The target is RimM from Bacillota, a maturation factor for the small ribosomal subunit. Its site combines strands and loops, with hydrophobic side chains bordered by polar and charged ones.

Target sequence: MCLKYNRRKMEKIKIGRIVNAVALRGEVKVYNYSGYRERYEELEQIFVEDKKYEIEKVRYQQQMVILKLSGVDDRNAAEAMKNKDIFITEDDLLELPEDTFYIRDLIGLSVIDEEKEQILGTIKDVLQPSSQDLYVVRLAKGGEVLIPVVSEFVKEVSLEKGYVKVRLIKGMIEDED

Starting binder, a helical miniprotein of 74 residues: GEEEKFKRAMNYLNQMIRIAEKARGGSKEERRNALNKLYDLYIKAALTILDEDSEEFRNILQKAFRVIEDFRNQ

A model of the two together, with the target as the first chain:
Amino acid sequence: MCLKYNRRKMEKIKIGRIVNAVALRGEVKVYNYSGYRERYEELEQIFVEDKKYEIEKVRYQQQMVILKLSGVDDRNAAEAMKNKDIFITEDDLLELPEDTFYIRDLIGLSVIDEEKEQILGTIKDVLQPSSQDLYVVRLAKGGEVLIPVVSEFVKEVSLEKGYVKVRLIKGMIEDED
Amino acid sequence: GEEEKFKRAMNYLNQMIRIAEKARGGSKEERRNALNKLYDLYIKAALTILDEDSEEFRNILQKAFRVIEDFRNQ
């Protein structure tokens, strides 16, 4: 019984980083690490440096998330939060829409060429430049490839099996044999 | 057809080149904004040519990646 109760307590999960203060009323601009940025609309609270903040408003500016946090009411307060990471707890995790994943769960997955059934590399990062995401894949042979996260390129994501299957076009990888 | 796809892909690449040059030496925010536009245009270029297998299309995508890589290393 004691061993089953000695599992890790709630871990905090990084979902973003505050990159700037926005507007006069203490809003913060957030670079989103979640694969589903509308998730911020579903969250009640976040943590910055172990301090809890309730989310009062969520809006978007281009590809960034803009948050109004309770108690962060002026530009100086928002500026003090610059460059700090945003976390949630496991209790704040919600069931994601179909084919939607947290970026933290995607990082490190093996990337497999669907046609050749061989490992290309691992996901290093997930970028959200616009309405479509981009996987940054560190290639096993060295270098990187950028894979748009659309059904034409990403064929399967399996967290339980630890992989992402992709179909590339020639030219995406310089020495594709 | 293929000629129209080539023109669109080249247009995306040319936009990427222009954006990277314009933002060279810019502020941290200007460079971050430019980089996001470069990624977006790369996605559009890749989607435009995904059914094509000619060397001309491969060269466009490789050049587009090179623009991003060079810009990140500034």

The binder meets RimM through helices 2 and 3 and the loop between them. All substitutions are in the binder, and each design is compared with the best so far, called the reference. The structures and the changes in binding described here are predictions, and none is a measurement.

## Design 1

What does A46M do in helix 2?

Predicted affinity is about the same. Alanine touches target F153, and the longer methionine also reaches target P148 and M172. Meanwhile, binder Y42 loses its hydrogen bond to RimM, and binder I49 and L61 lose packing, which may cancel the gain. The reference stays.

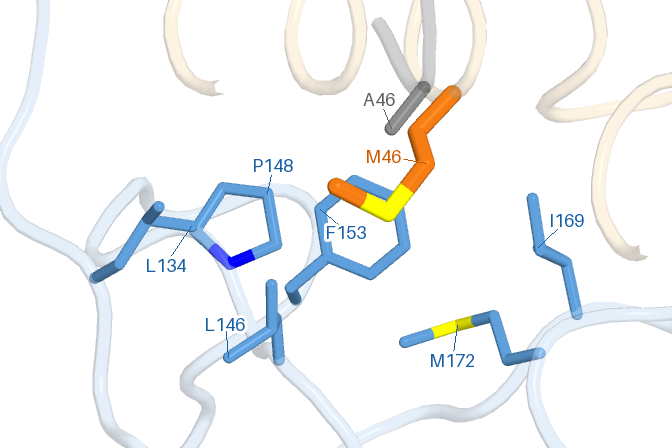
A46M, with the old side chain gray, the new one orange and target residues, including P148, F153 and M172, blue. Throughout, dashed lines are the polar contacts of just the one model drawn; the description keeps to bonds found in a majority of the models.

## Design 2

How does the binder respond to Y42N with R72N?

The modelled interface deteriorates sharply, and no reliable binding pose emerges. In the reference, Y42 of helix 2 lies against target L146 and hydrogen-bonds to its backbone, while R72 of helix 3 forms a salt bridge with target E144. Short, neutral asparagine probably fills neither role, though either substitution could dominate.

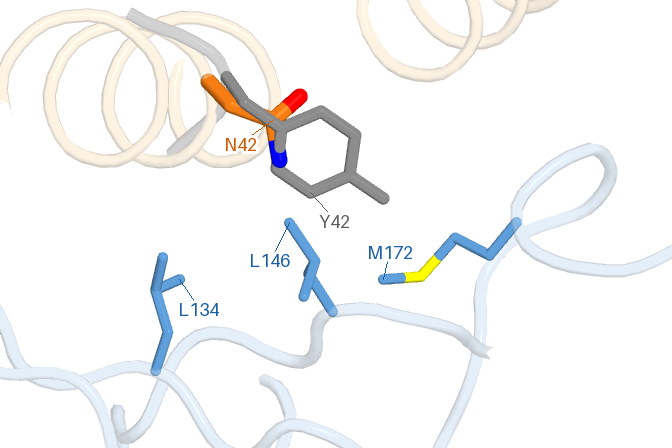
Y42N beside target L134, L146 and M172.

## Design 3

What follows from R32H and I49P, both in helix 2?

Predicted affinity is lower. Position 32 has no lasting contact with RimM either way. Proline gives up the contact of I49 with target I169, and neighbouring binder L50 leaves target E152 and F153. Lacking a backbone amide hydrogen, proline may distort the end of the helix.

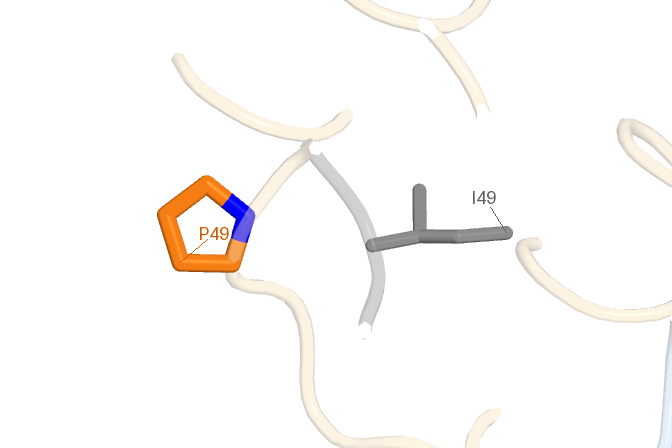
I49P, with the old binder laid onto the new pose and no target residue near enough to draw.

## Design 4

What happens with I68Y in helix 3?

This substitution alone makes predicted affinity much lower. Isoleucine rests against target L146, whereas the tyrosine variant cannot be placed with confidence. The larger ring with its polar hydroxyl probably fits poorly here.

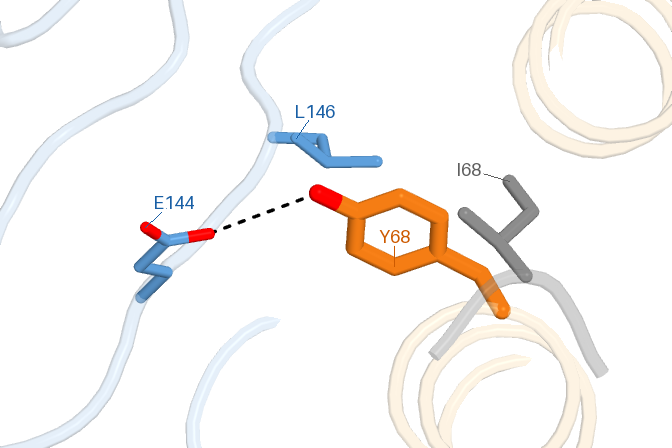
I68Y near target E144 and L146.

## Design 5

How do I49V in helix 2 and Q62F in helix 3 fare?

The modelled interface deteriorates. Valine, a carbon shorter than isoleucine, now only grazes target I169. Glutamine sits against target G171, but phenylalanine merely brushes that residue and target E174. Binder N36 and L47 also lose packing, suggesting a looser fit overall.

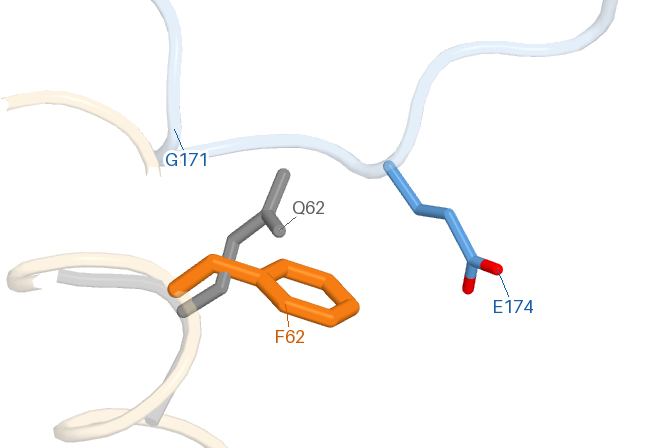
Q62F with target G171 and E174.

## Design 6

What comes of pairing I43M with D53Y?

Predicted affinity is far lower, and the binder's placement becomes uncertain. I43 in helix 2 nestles among target Q132, L134 and P148, while D53 in the loop only skims target K170. Losing the branched shape of isoleucine is a plausible cause, but the tyrosine may contribute.

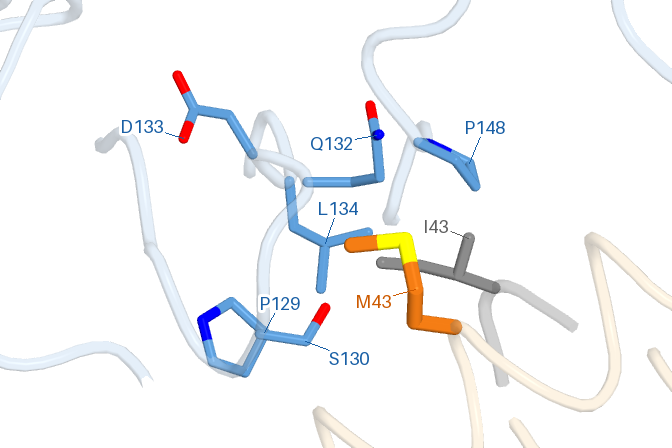
I43M among target residues including Q132, L134 and P148.

## Design 7

What if D40H in helix 2 accompanies L61Q in helix 3?

The modelled interface deteriorates greatly. Histidine keeps the hydrogen bond that aspartate makes to target S130. Glutamine retains leucine's contacts with target I169 and G171 but loses M172. The pose shifts, and binder N36 and L47 lose packing. A polar amide may be ill suited to this hydrophobic patch, although its effect is not isolated.

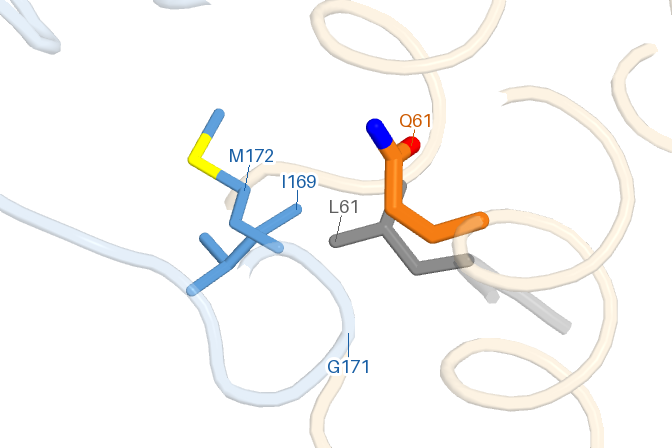
L61Q beside target I169, G171 and M172.

## Design 8

Where do K28E in helix 2 and R58V in helix 3 lead?

Predicted affinity is higher, and this design becomes the reference. The contacts do not explain why: position 28 has no steady partner on RimM, and valine touches target K170 and G171 as arginine does. Removing positive charge near that lysine may help, but neither substitution is tested alone.

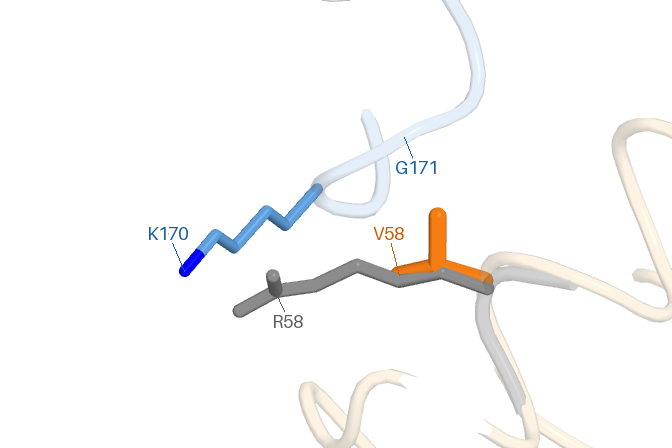
R58V next to target K170 and G171.

## Design 9

What is the effect of A45I with L61I?

The modelled interface improves, and both substitutions are carried forward. Position 45 in helix 2 makes no steady target contact before or after. At 61, leucine in the current reference touches target M172, whereas isoleucine touches G171. In the binder's loop, target R167 gains a hydrogen bond to the backbone of L50 and a salt bridge with D51. Altered packing between the helices might reposition that loop.

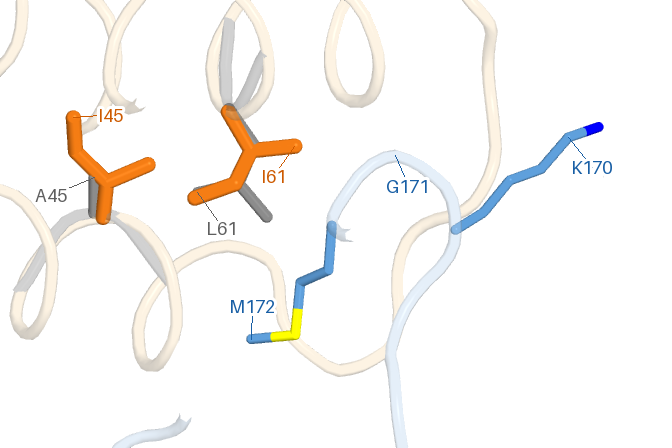
L61I and A45I with target K170, G171 and M172, the old binder laid onto the new pose.

## Design 10

How does the combination of D40L and R72I turn out?

Predicted affinity is much lower, with no dependable pose. In the reference, D40 lies against target S130 and R72 pairs with target E144. Hydrocarbon side chains offer these partners neither hydrogen bonds nor charge, which probably matters at one or both positions.

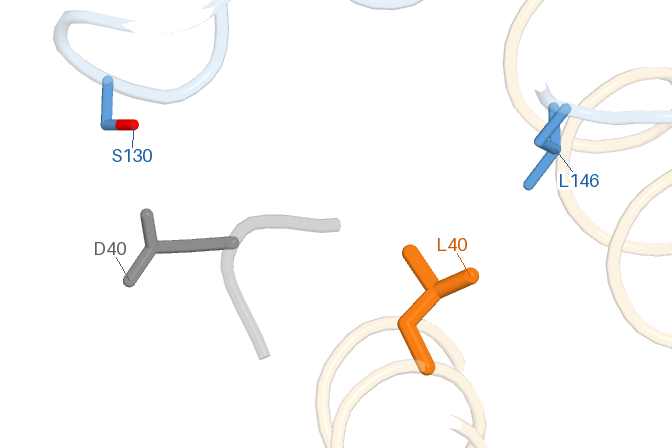
D40L with target S130 and L146, the variant laid onto the earlier design's pose.

## Design 11

What do L47V in helix 2 and I68F in helix 3 change?

The modelled interface deteriorates markedly. Leucine packs against target F153, which the shorter valine scarcely reaches. Phenylalanine at 68 still contacts target L146, and binder D40 gains a hydrogen bond to target S131. The weakened packing at 47 may be responsible, or, as I68Y suggests, a ring may be awkward at 68.

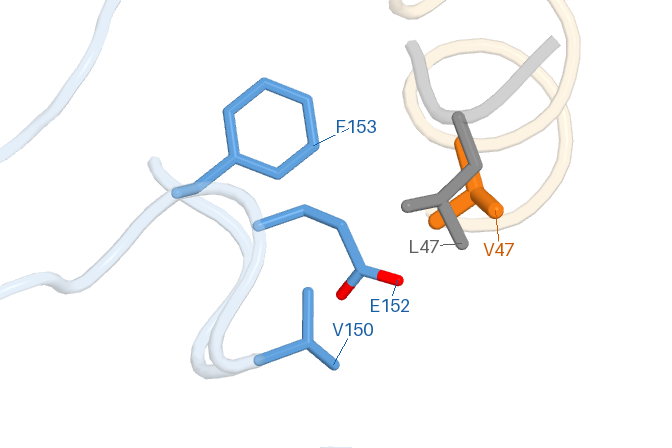
L47V near target V150, E152 and F153.

## Design 12

How does L50V play out in the loop?

It leaves predicted affinity essentially unchanged and is not kept. Valine preserves the contact with target F153 and the backbone hydrogen bond to target R167, while trading target E152 for I169. This looks like an even exchange between aliphatic side chains.

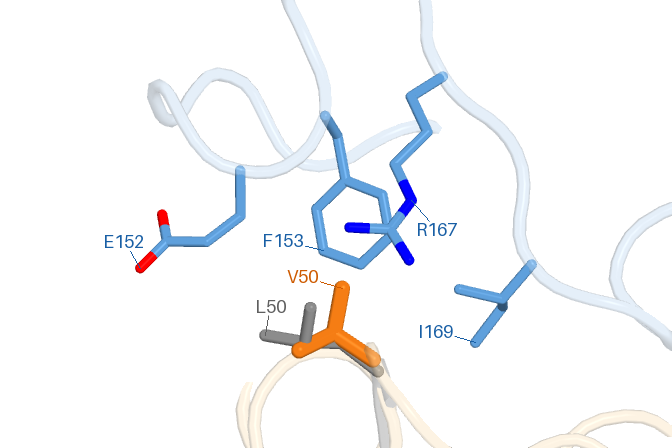
L50V with target E152, F153, R167 and I169.

## Design 13

What results from I43R together with R72H?

The modelled interface deteriorates severely, leaving no trustworthy pose. Arginine brings charge to where isoleucine meets target Q132 and the nonpolar L134 and P148. Histidine, shorter than arginine and mostly neutral, is unlikely to sustain the salt bridge to target E144. Either could account for the loss.

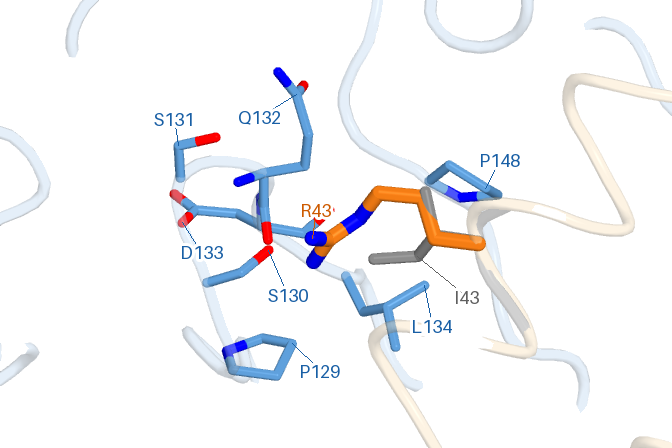
I43R near target Q132, L134 and P148, the variant laid onto the earlier design's pose.

## Design 14

What does E69L do in helix 3?

Predicted affinity is higher, so the substitution joins the reference. Neither side chain steadily touches RimM, suggesting an indirect effect. Binder I61 gains packing with target M172, and binder F65 with target E174. Against that, binder L50 loses its hydrogen bond to target R167, and binder R72 comes near the similarly charged target K124. Removing a negative charge may ease the approach to the acidic target residues E144 and E174.

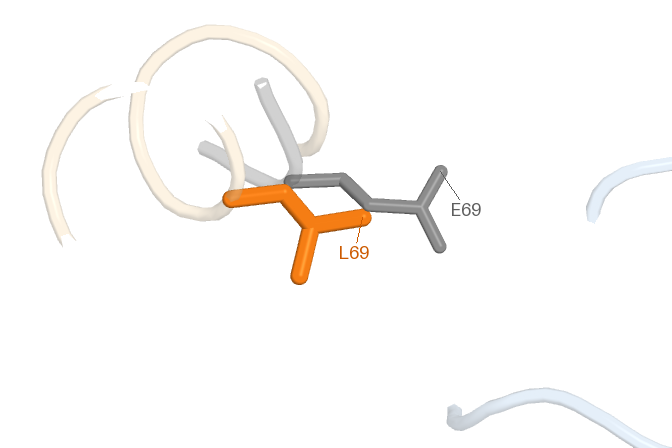
E69L, with no target residue close enough to be shown.

## Design 15

How does A46I compare with the reference?

The modelled interface is about as good, and alanine stays. Isoleucine adds target P148 to the existing F153 contact, but binder Y42 loses its hydrogen bond and binder I49 leaves target I169. As with methionine, added bulk seems to gain contact at the neighbours' expense.

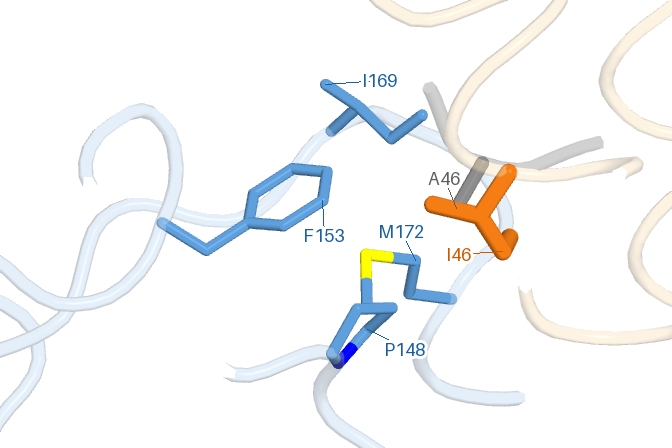
A46I beside target P148, F153, I169 and M172.

## Design 16

What about A46L combined with I68L?

Predicted affinity hardly moves, and neither is retained. L46 reaches beyond target F153 to P148 and M172, and L68 settles against target L146, which I68 only grazes in this reference. The hydrogen bond of binder Y42 disappears again, along with packing by binder I49 and I61, so gains and losses apparently balance.

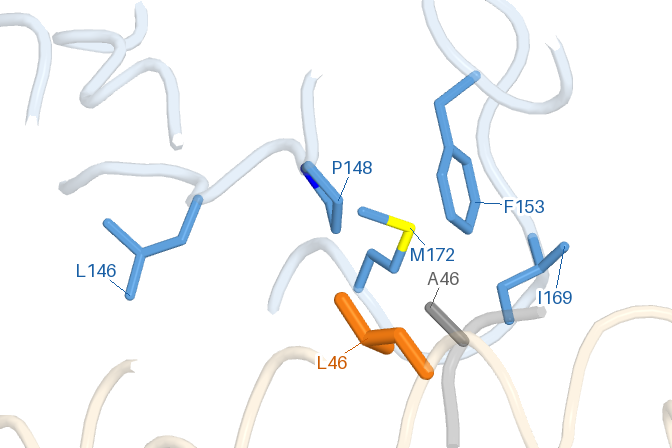
A46L among target residues including P148, F153 and M172.

## Design 17

What happens when D51E in the loop joins F65H in helix 3?

The modelled interface holds level, and the reference stands. Position 51 has no steady target contact in either design. Histidine keeps phenylalanine's packing against target E144 and L146, loses target E174 and adds a hydrogen bond to E144, which binder L69 now also touches. The polar interaction may make up for the lost packing.

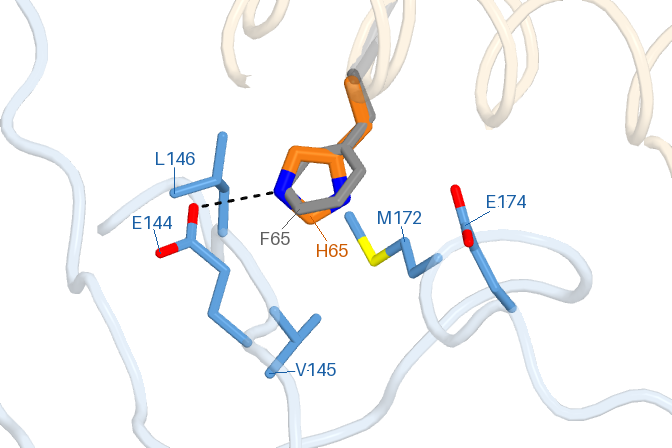
F65H with target residues including E144, L146 and E174.

## The resulting binder

Design 14 is the best overall, carrying K28E, A45I, R58V, L61I and E69L. Its predicted affinity is far higher than that of the starting binder.

Final sequence: GEEEKFKRAMNYLNQMIRIAEKARGGSEEERRNALNKLYDLYIKIALTILDEDSEEFVNIIQKAFRVILDFRNQ

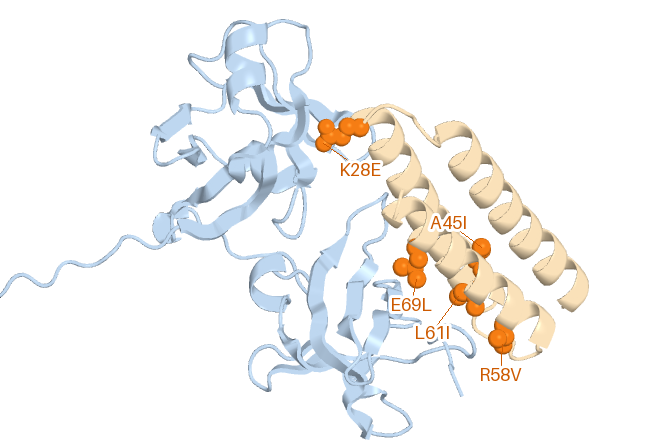
The whole final complex, with the target pale blue, the binder pale orange and side chains that differ from the start as orange spheres.

## What RimM asks of a binder

The predictions favor a closely fitted hydrophobic centre. Binder Y39, Y42 and I43 cover the target surface around L134, L146 and P148, with Y42 also hydrogen-bonding to the target backbone. Aliphatic side chains at binder positions 47, 49, 50 and 61 meet target V150, F153, I169 and M172. Alanine suffices at binder position 46, position 65 accepts phenylalanine or histidine, and position 68 accepts isoleucine or leucine.

Around that centre, the favored model keeps polar partners: binder D40 with target S130, and binder E29, R66 and R72 in salt bridges with target K29, E174 and E144, respectively. Leucine is preferred to glutamate at binder position 69, even without direct contact.

The predictions argue most directly against tyrosine at 68. With less certainty, since these come from paired substitutions, they also discourage replacing binder Y42, I43 or R72, shortening L47 or I49, putting proline at 49 and making position 61 polar.